Biochemist: The target is a copper resistance CopC family protein from Bacillaceae, possibly a single domain of it: MKESTPKEGEVIAQPIQEVTLIFETKVEQTSKITVLNSNGESIPLGNFVIEDDEMWATFLQPLENGDYKVNWTVIGGDGHPIDGHFSFTTS

The starting minibinder is: SELLDFIDEIIETMKTLEPSEAKKTLFEFYKRLGLLAISQSEEVKEKINIVLDIMQEMINADDIEKAMQVLTDELISALRELREVAEEEELNQ

Modelled complex:
């Protein structure tokens, strides 16, 4: 993963409604994201779309204050999955 | 309104959009429309989601030129229906 918004470890004072993940290579349409709150509960996504090297998602509502973990799986052009994660905080 | 203006921008752009630029353009439209949806009524959100589903099908297509031939009229029709619902809600406010 090249970069994300929010960034790894970022603390954001504003309500967040979207996440962006950018990769070094093209991302296959079978790639996915899940977002967990601090209780390990999955946060439902509103929209999710992939184009070229970017994955983008929204939440149904602005996130409540707390800690969140984004888990991602990227399927590369060779078909091999790569897993990763990052975390951020809203306050 | 920002939503009505953006719908008009999308419709106008679709009339002249070249296949080589289509996926990136639709991706940017998808993202902006998805964000505008969050503050809308449930009825407007439903119409936005119909538009987004068509955009996503085009973005995911293996043959974008063929997808545009098949889906562009459907997309424009869905955008016009969305515009009618959104405009009527604004007039009733």
């Amino acid at each position: 993963m090249k970069e994300s918004t929010p960034k790894e470890g970022e603390v954001i004072a504003q309500p967040i409604q979207e996440v962006t993940l950018i990769f070094e290579t093209k991302v296959e349409q079978t790639s996915k994201i899940t977002v967990l709150n601090s209780n390990g509960e999955s946060i439902p996504l509103g929209n999710f779309v992939i184009e070229d090297d970017e994955m983008w998602a929204t939440f149904l509502q602005p996130l409540e204050n707390g800690d969140y973990k984004v888990n991602w799986t990227v399927i590369g052009g060779d078909g091999h999955p790569i897993d990763g994660h990052f975390s951020f905080t809203t306050s | 309104s920002e939503l009505l203006d953006f719908i008009d921008e999308i419709i106008e752009t679709m009339k002249t959009l070249e296949p080589s630029e289509a996926k990136k353009t639709l991706f940017e439209f998808y993202k902006r429309l998805g964000l505008l949806a969050i503050s809308q009524s449930e009825e407007v959100k439903e119409k936005i989601n119909i538009v987004l589903d068509i955009m996503q099908e085009m973005i995911n297509a293996d043959d974008i030129e063929k997808a545009m031939q098949v889906l562009t009229d459907e997309l424009i029709s869905a955008l016009r229906e969305l515009r009618e619902v959104a405009e009527e809600e604004e007039l009733n406010q």

Structural biologist: Every structure and binding verdict here comes from computation rather than measurement.

Biochemist: Take E84K, on the binder's helix 4, where Glu84 has no steady contact with the target. Is this candidate worse at binding than the starting design?

Structural biologist: No, they're predicted to be comparable. Lys84 makes no contact either, which probably explains why reversing the charge matters so little. Glu84 stays.

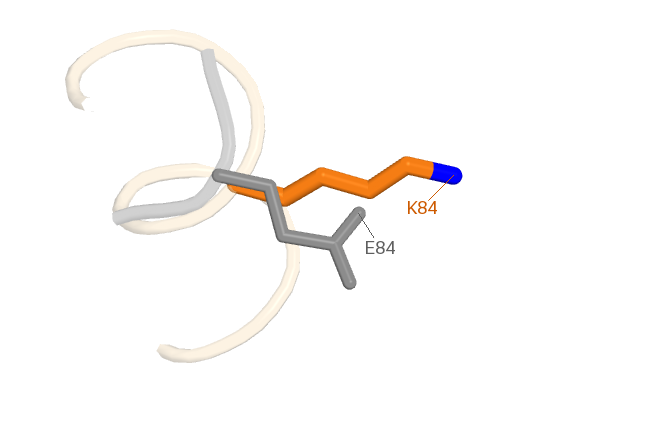
E84K, with no target residue close enough to draw; close-ups show old side chains in gray, new ones in orange and target residues in blue. Only one of the repeated predictions is pictured each time, with dashes for its possible hydrogen bonds; the text counts only contacts that most of the models share.

Biochemist: Tyr30, on binder helix 2, rests against the target's Asn47, Val49 and Trp56. Does Y30A leave affinity intact?

Structural biologist: No, predicted affinity drops sharply, and the model cannot place the binder reliably. A methyl group presumably leaves bare the strand surface that the ring covered.

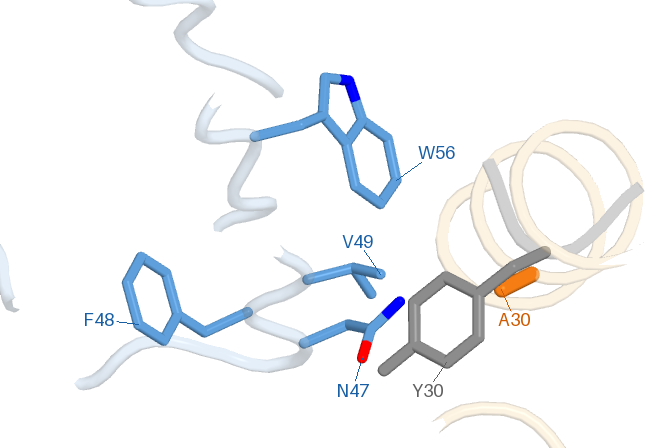
Y30A beside target Asn47, Phe48, Val49 and Trp56.

Biochemist: On the same helix, Phe27 lies against target Val49, Glu51 and Glu54. Rate F27L as positive, negative or null for affinity.

Structural biologist: Strongly negative, the prediction says, with no convincing bound arrangement. Leucine is hydrophobic too, so the ring's size and flat shape seem to matter.

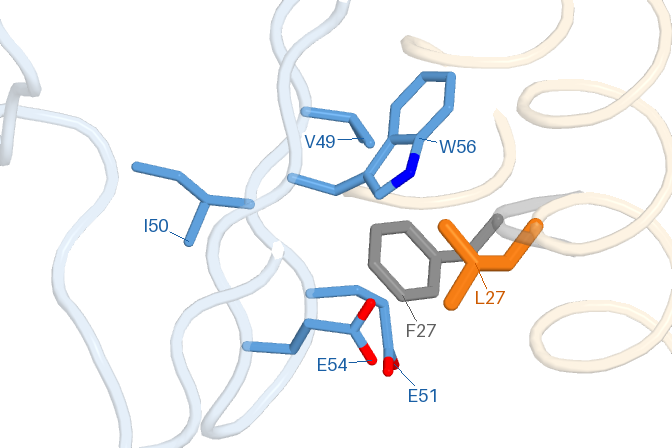
F27L near target Val49, Ile50, Glu51, Glu54 and Trp56.

Biochemist: Binder Leu35, on helix 2, touches target Glu18 and Trp56, while Gln56, on helix 3, hydrogen-bonds to the backbone of target Phe48. Is a candidate with L35D and Q56F worse than the running best?

Structural biologist: Yes, far worse in the prediction, and its placement is uncertain. Aspartate would bring negative charge near Glu18, and phenylalanine's side chain cannot make that hydrogen bond. Either could be responsible.

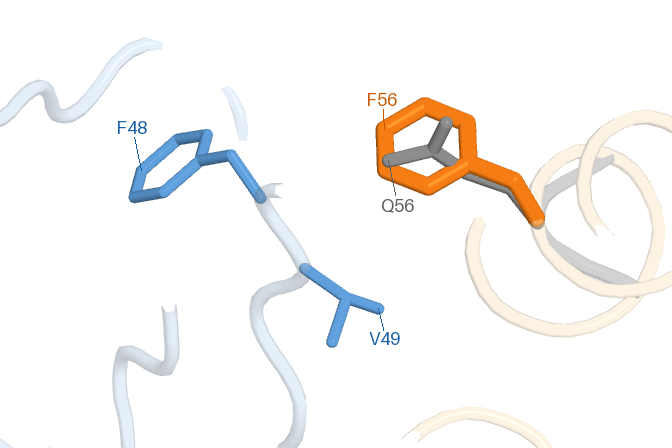
Q56F near target Phe48 and Val49, with the variant laid onto the earlier design's pose.

Biochemist: Lys23 on helix 2 and Ile59 on helix 3 both lean on the target's Glu51. Do K23R and I59N together leave affinity intact?

Structural biologist: No, computed affinity falls steeply, and no trustworthy complex emerges. Arginine preserves the charge whereas asparagine gives up a hydrophobic surface, so I suspect I59N, but neither is tried alone.

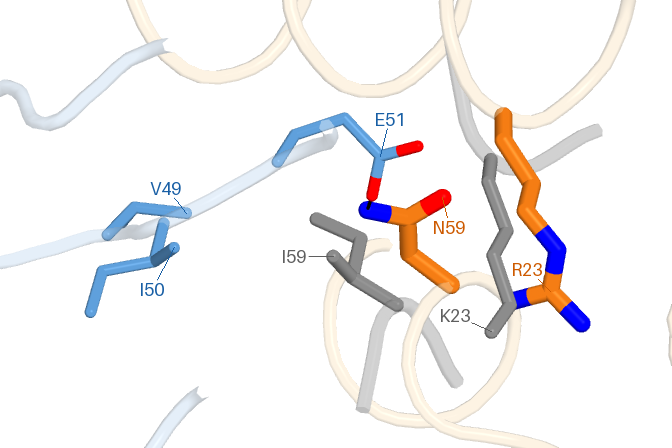
I59N and K23R near target Val49, Ile50 and Glu51.

Biochemist: Rate Y30F with E46D. Tyr30 covers target Asn47, Val49 and Trp56, and Glu46, on helix 3, has no stable contact.

Structural biologist: Positive, by prediction, and the pair becomes the running best. Phe30 keeps those partners and adds target Phe48, while Asp46 stays out of contact. Shedding the hydroxyl may let the ring settle better, though the two substitutions can't be credited separately.

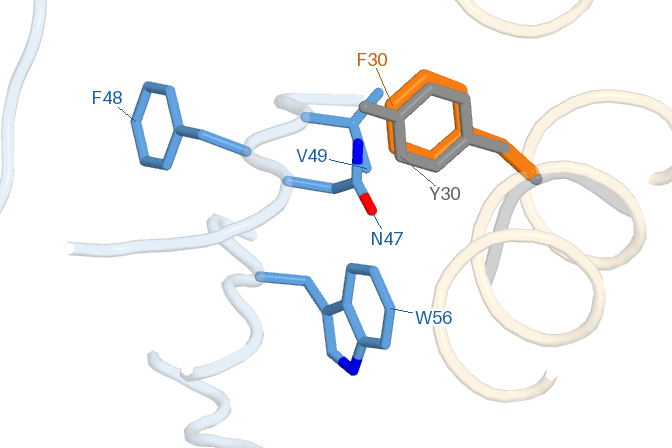
Y30F against target Asn47, Phe48, Val49 and Trp56.

Biochemist: Now Phe30 sits on target Asn47, Phe48, Val49 and Trp56, and helix 3's Leu52 grazes Asn47. Is the F30W, L52Q candidate worse than the running best?

Structural biologist: Yes, it is predicted to be much worse, with no dependable docking. Tryptophan may be too bulky, or glutamine too polar; this candidate can't distinguish the two.

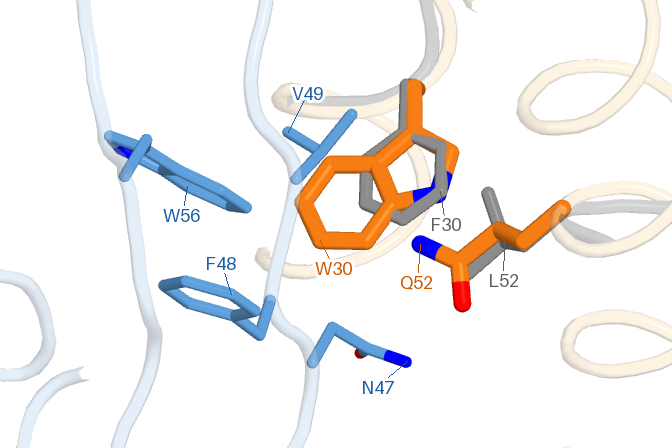
F30W and L52Q near target Asn47, Phe48, Val49 and Trp56, with the variant laid onto the earlier design's pose.

Biochemist: Val85, on helix 4, makes no lasting contact with the target. Does V85A leave affinity intact?

Structural biologist: Yes, modelled affinity is about the same. Ala85 is also away from the interface, so the smaller side chain probably costs nothing there. The running best keeps valine.

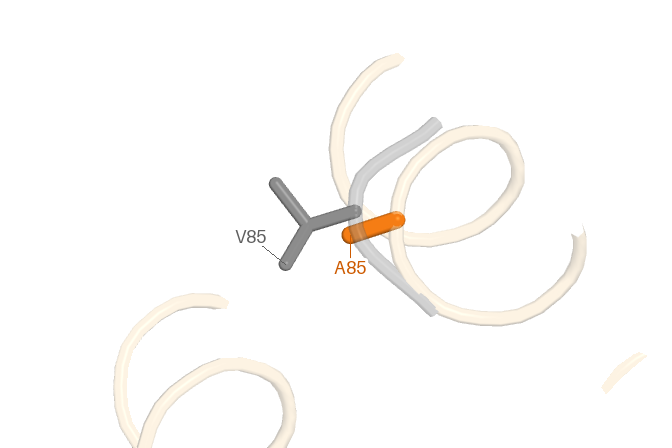
V85A, with no target residue within drawing range.

Biochemist: Rate L52E, given that the binder's Leu52 only brushes target Asn47.

Structural biologist: Heavily negative, as computed, and the model loses confidence in where the binder sits. So light a contact hardly explains that. Perhaps leucine supports the binder's own helix packing, or shelters the interface in a way a charged group cannot.

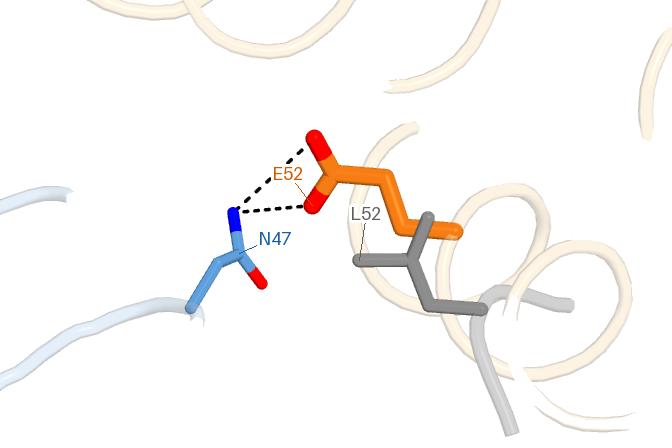
L52E beside target Asn47.

Biochemist: Ala37, on helix 2, has no steady partner on the target. Is the A37L candidate worse than the running best?

Structural biologist: No, it's predicted to be better, and Leu37 is carried forward. It just reaches target Asn47, while binder Phe30 loses its contact with Phe48. Extra hydrophobic bulk may fill out the interface's edge, but the contacts don't really account for the gain.

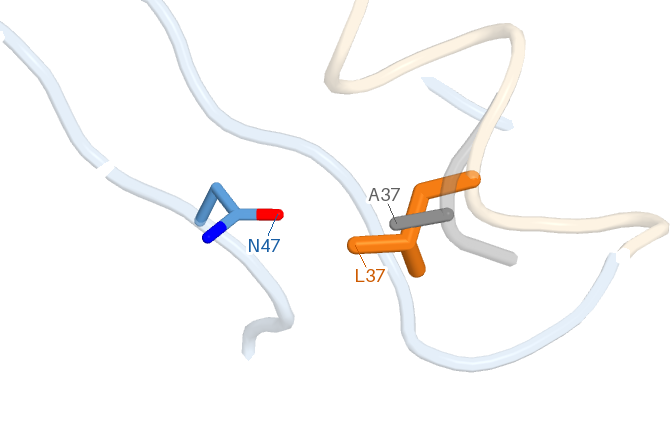
A37L near target Asn47.

Biochemist: In this running best, binder Gln56 only skims target Phe48 and Val49. Does Q56E leave affinity intact?

Structural biologist: No, expected affinity drops a long way. Glu56 hydrogen-bonds to target Asn47 and lies against it and Val49, but binder Asn49 loses its own hydrogen bond to Asn47, and binder Asn60 leaves target Gln29. The new charge may be a poor fit near this acidic face, and the new bond apparently doesn't compensate.

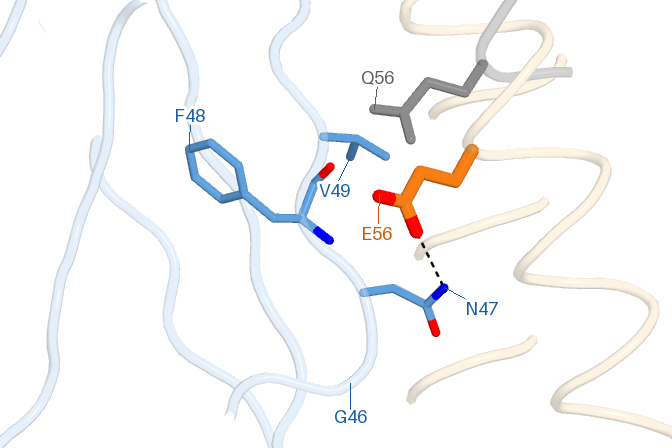
Q56E near target Gly46, Asn47, Phe48 and Val49.

Biochemist: Rate F27L on the present background, where Phe27 spans target Val49, Ile50, Glu51 and Glu54.

Structural biologist: Strongly negative again in the prediction. This time there is a complex to inspect: Leu27 keeps Val49 and Glu51 but misses Ile50 and Glu54. That suggests the ring's breadth is needed.

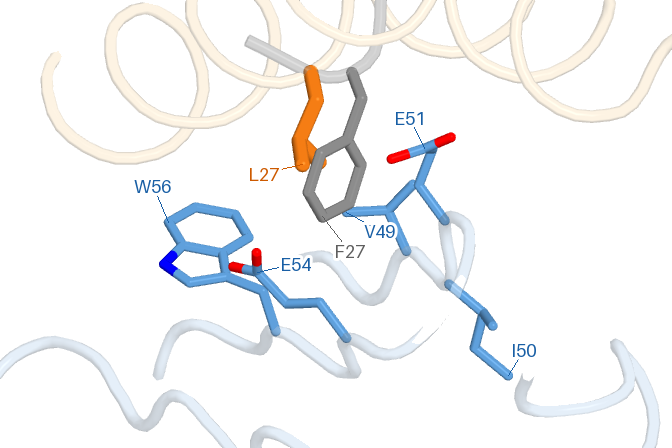
F27L beside target Val49, Ile50, Glu51, Glu54 and Trp56.

Biochemist: Leu52 still has just a glancing contact with target Asn47. Is L52Q alone worse than the running best?

Structural biologist: Yes, far worse, as modelled. Gln52 gains a hydrogen bond to Asn47, while binder Asn49 loses its bond to that residue. With both glutamine and glutamate faring badly, position 52 seems to need a nonpolar side chain. It also means the earlier pair's setback can't be pinned on Trp30.

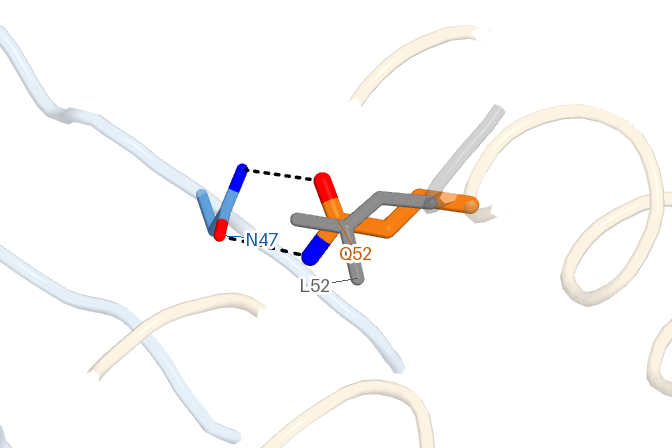
L52Q next to target Asn47.

Biochemist: Does V70E leave affinity intact? Val70 is on helix 4, without a regular target contact.

Structural biologist: Yes, predicted affinity holds roughly level. Glu70 makes no contact either, so its charge is probably too remote to matter. It isn't adopted.

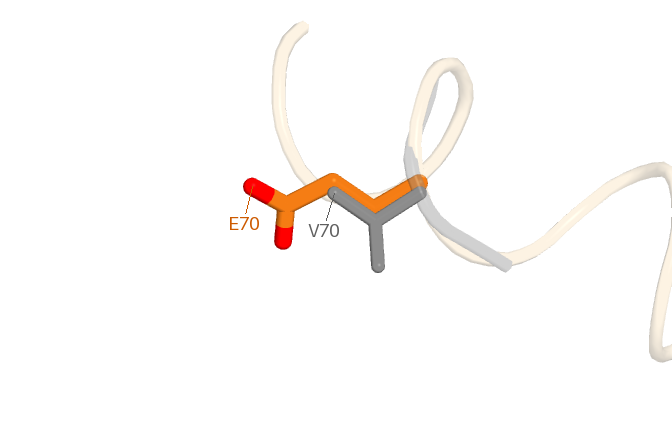
V70E, with no target residue near enough to show.

Biochemist: Helix 2's Lys24 lightly touches target Glu51. How would you rate K24R?

Structural biologist: Null, most likely, going by the prediction, so Lys24 stays. Arg24 does form salt bridges with target Glu51 and Glu54. Such pairs may gain little when they compete with water, especially as lysine already supplied the charge.

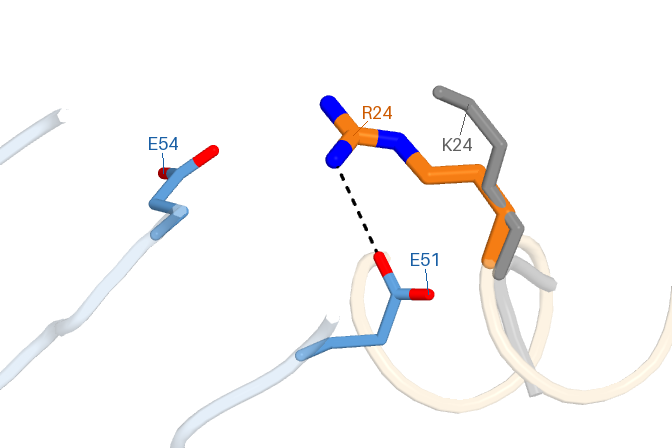
K24R with target Glu51 and Glu54.

Biochemist: Phe30 currently contacts target Asn47, Val49 and Trp56. Is the F30L candidate worse than the running best?

Structural biologist: Yes, by a wide predicted margin. Leu30 keeps Val49 and Trp56 but loses Asn47, and the hydrogen bond from binder Asn49 to Asn47 goes too. Taken with the alanine result, this suggests a six-membered aromatic ring is the right size to span the patch.

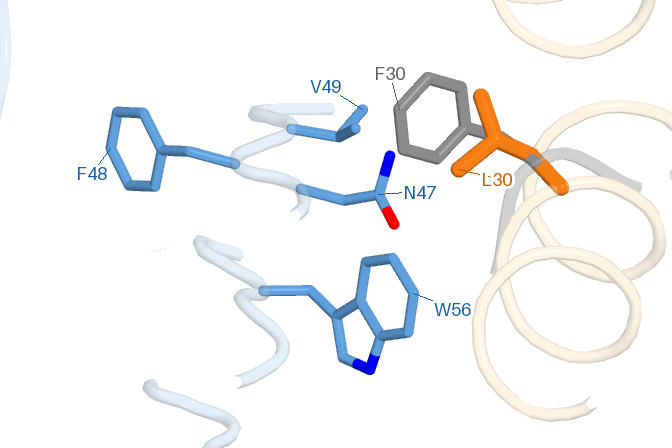
F30L among target Asn47, Phe48, Val49 and Trp56.

Biochemist: Lys31, on helix 2, forms a salt bridge with target Glu54 and lies along target Trp56. Does K31F leave affinity intact?

Structural biologist: No, computed affinity plunges, and the binding mode becomes uncertain. Lysine offers a hydrocarbon stem to the tryptophan and a positive tip to the glutamate. Phenylalanine lacks the charge, and its rigid ring may not fit.

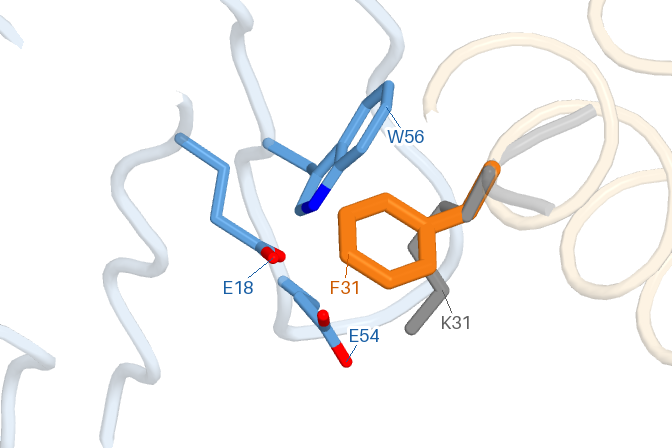
K31F near target Glu18, Glu54 and Trp56, with the variant laid onto the earlier design's pose.

Biochemist: Rate F27Q, which replaces the ring lying across target Val49, Ile50, Glu51 and Glu54.

Structural biologist: Very negative, the model indicates, with no well-defined complex. Despite the glutamates nearby, a polar amide seems no substitute for a broad nonpolar face, consistent with the smaller leucine also falling short.

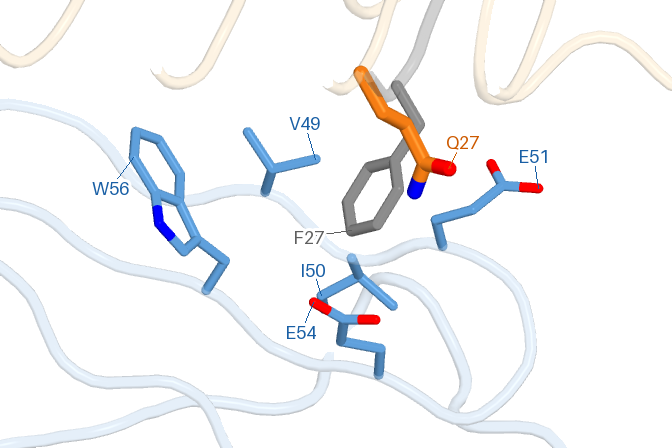
F27Q near target Val49, Ile50, Glu51, Glu54 and Trp56.

Biochemist: Asn60, on helix 3, rests against Gln29 in a target loop. Is the N60A candidate worse than the running best?

Structural biologist: No, it's predicted to be better, and becomes the running best. Ala60 still touches Gln29, and binder Phe30 regains target Phe48. A small, helix-favoring residue may let the binder seat more closely.

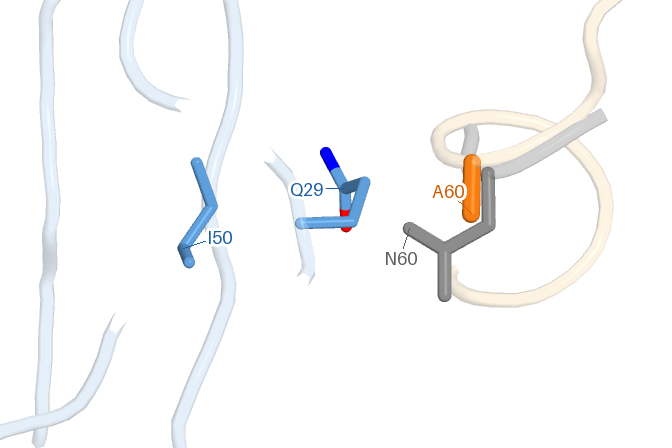
N60A near target Gln29 and Ile50.

Biochemist: Which design comes out best overall?

Structural biologist: The one carrying Y30F, A37L, E46D and N60A. Its modelled interface is confident, and it is predicted to bind far better than the start: SELLDFIDEIIETMKTLEPSEAKKTLFEFFKRLGLLLISQSEEVKDKINIVLDIMQEMIAADDIEKAMQVLTDELISALRELREVAEEEELNQ

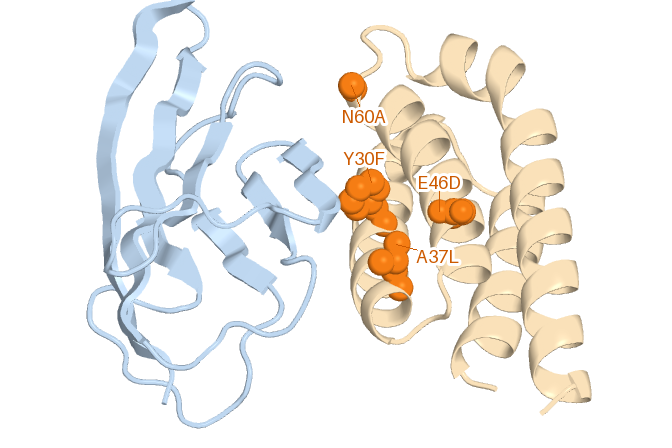
The final complex, with the target pale blue, the binder pale orange and side chains that differ from the start as orange spheres.

Biochemist: So what does this target want from a binder?

Structural biologist: The predictions favor helices 2 and 3 laid across the target's strands, with phenylalanines at binder positions 27 and 30. Both cover target Val49 and Trp56, with Phe27 extending to Glu51 and Glu54, and Phe30 to Asn47 and Phe48. They also favor Lys31, whose charge meets target Glu54.

Around that core, binder Asn49 hydrogen-bonds to target Asn47, and neutral Gln56 to the backbone of Phe48. Leucine is preferred at 37 and 52, and alanine at 60. Binder Lys23, Leu35, Ile38 and Ile59 add packing, though none is changed in isolation.

The predictions argue against smaller, nonaromatic side chains at 27 or 30, phenylalanine at 31, polar residues at 52 and an acid at 56. New hydrogen bonds or salt bridges don't guarantee a computed gain, particularly when an existing bond is lost, and the helix 4 substitutions tried make little predicted difference.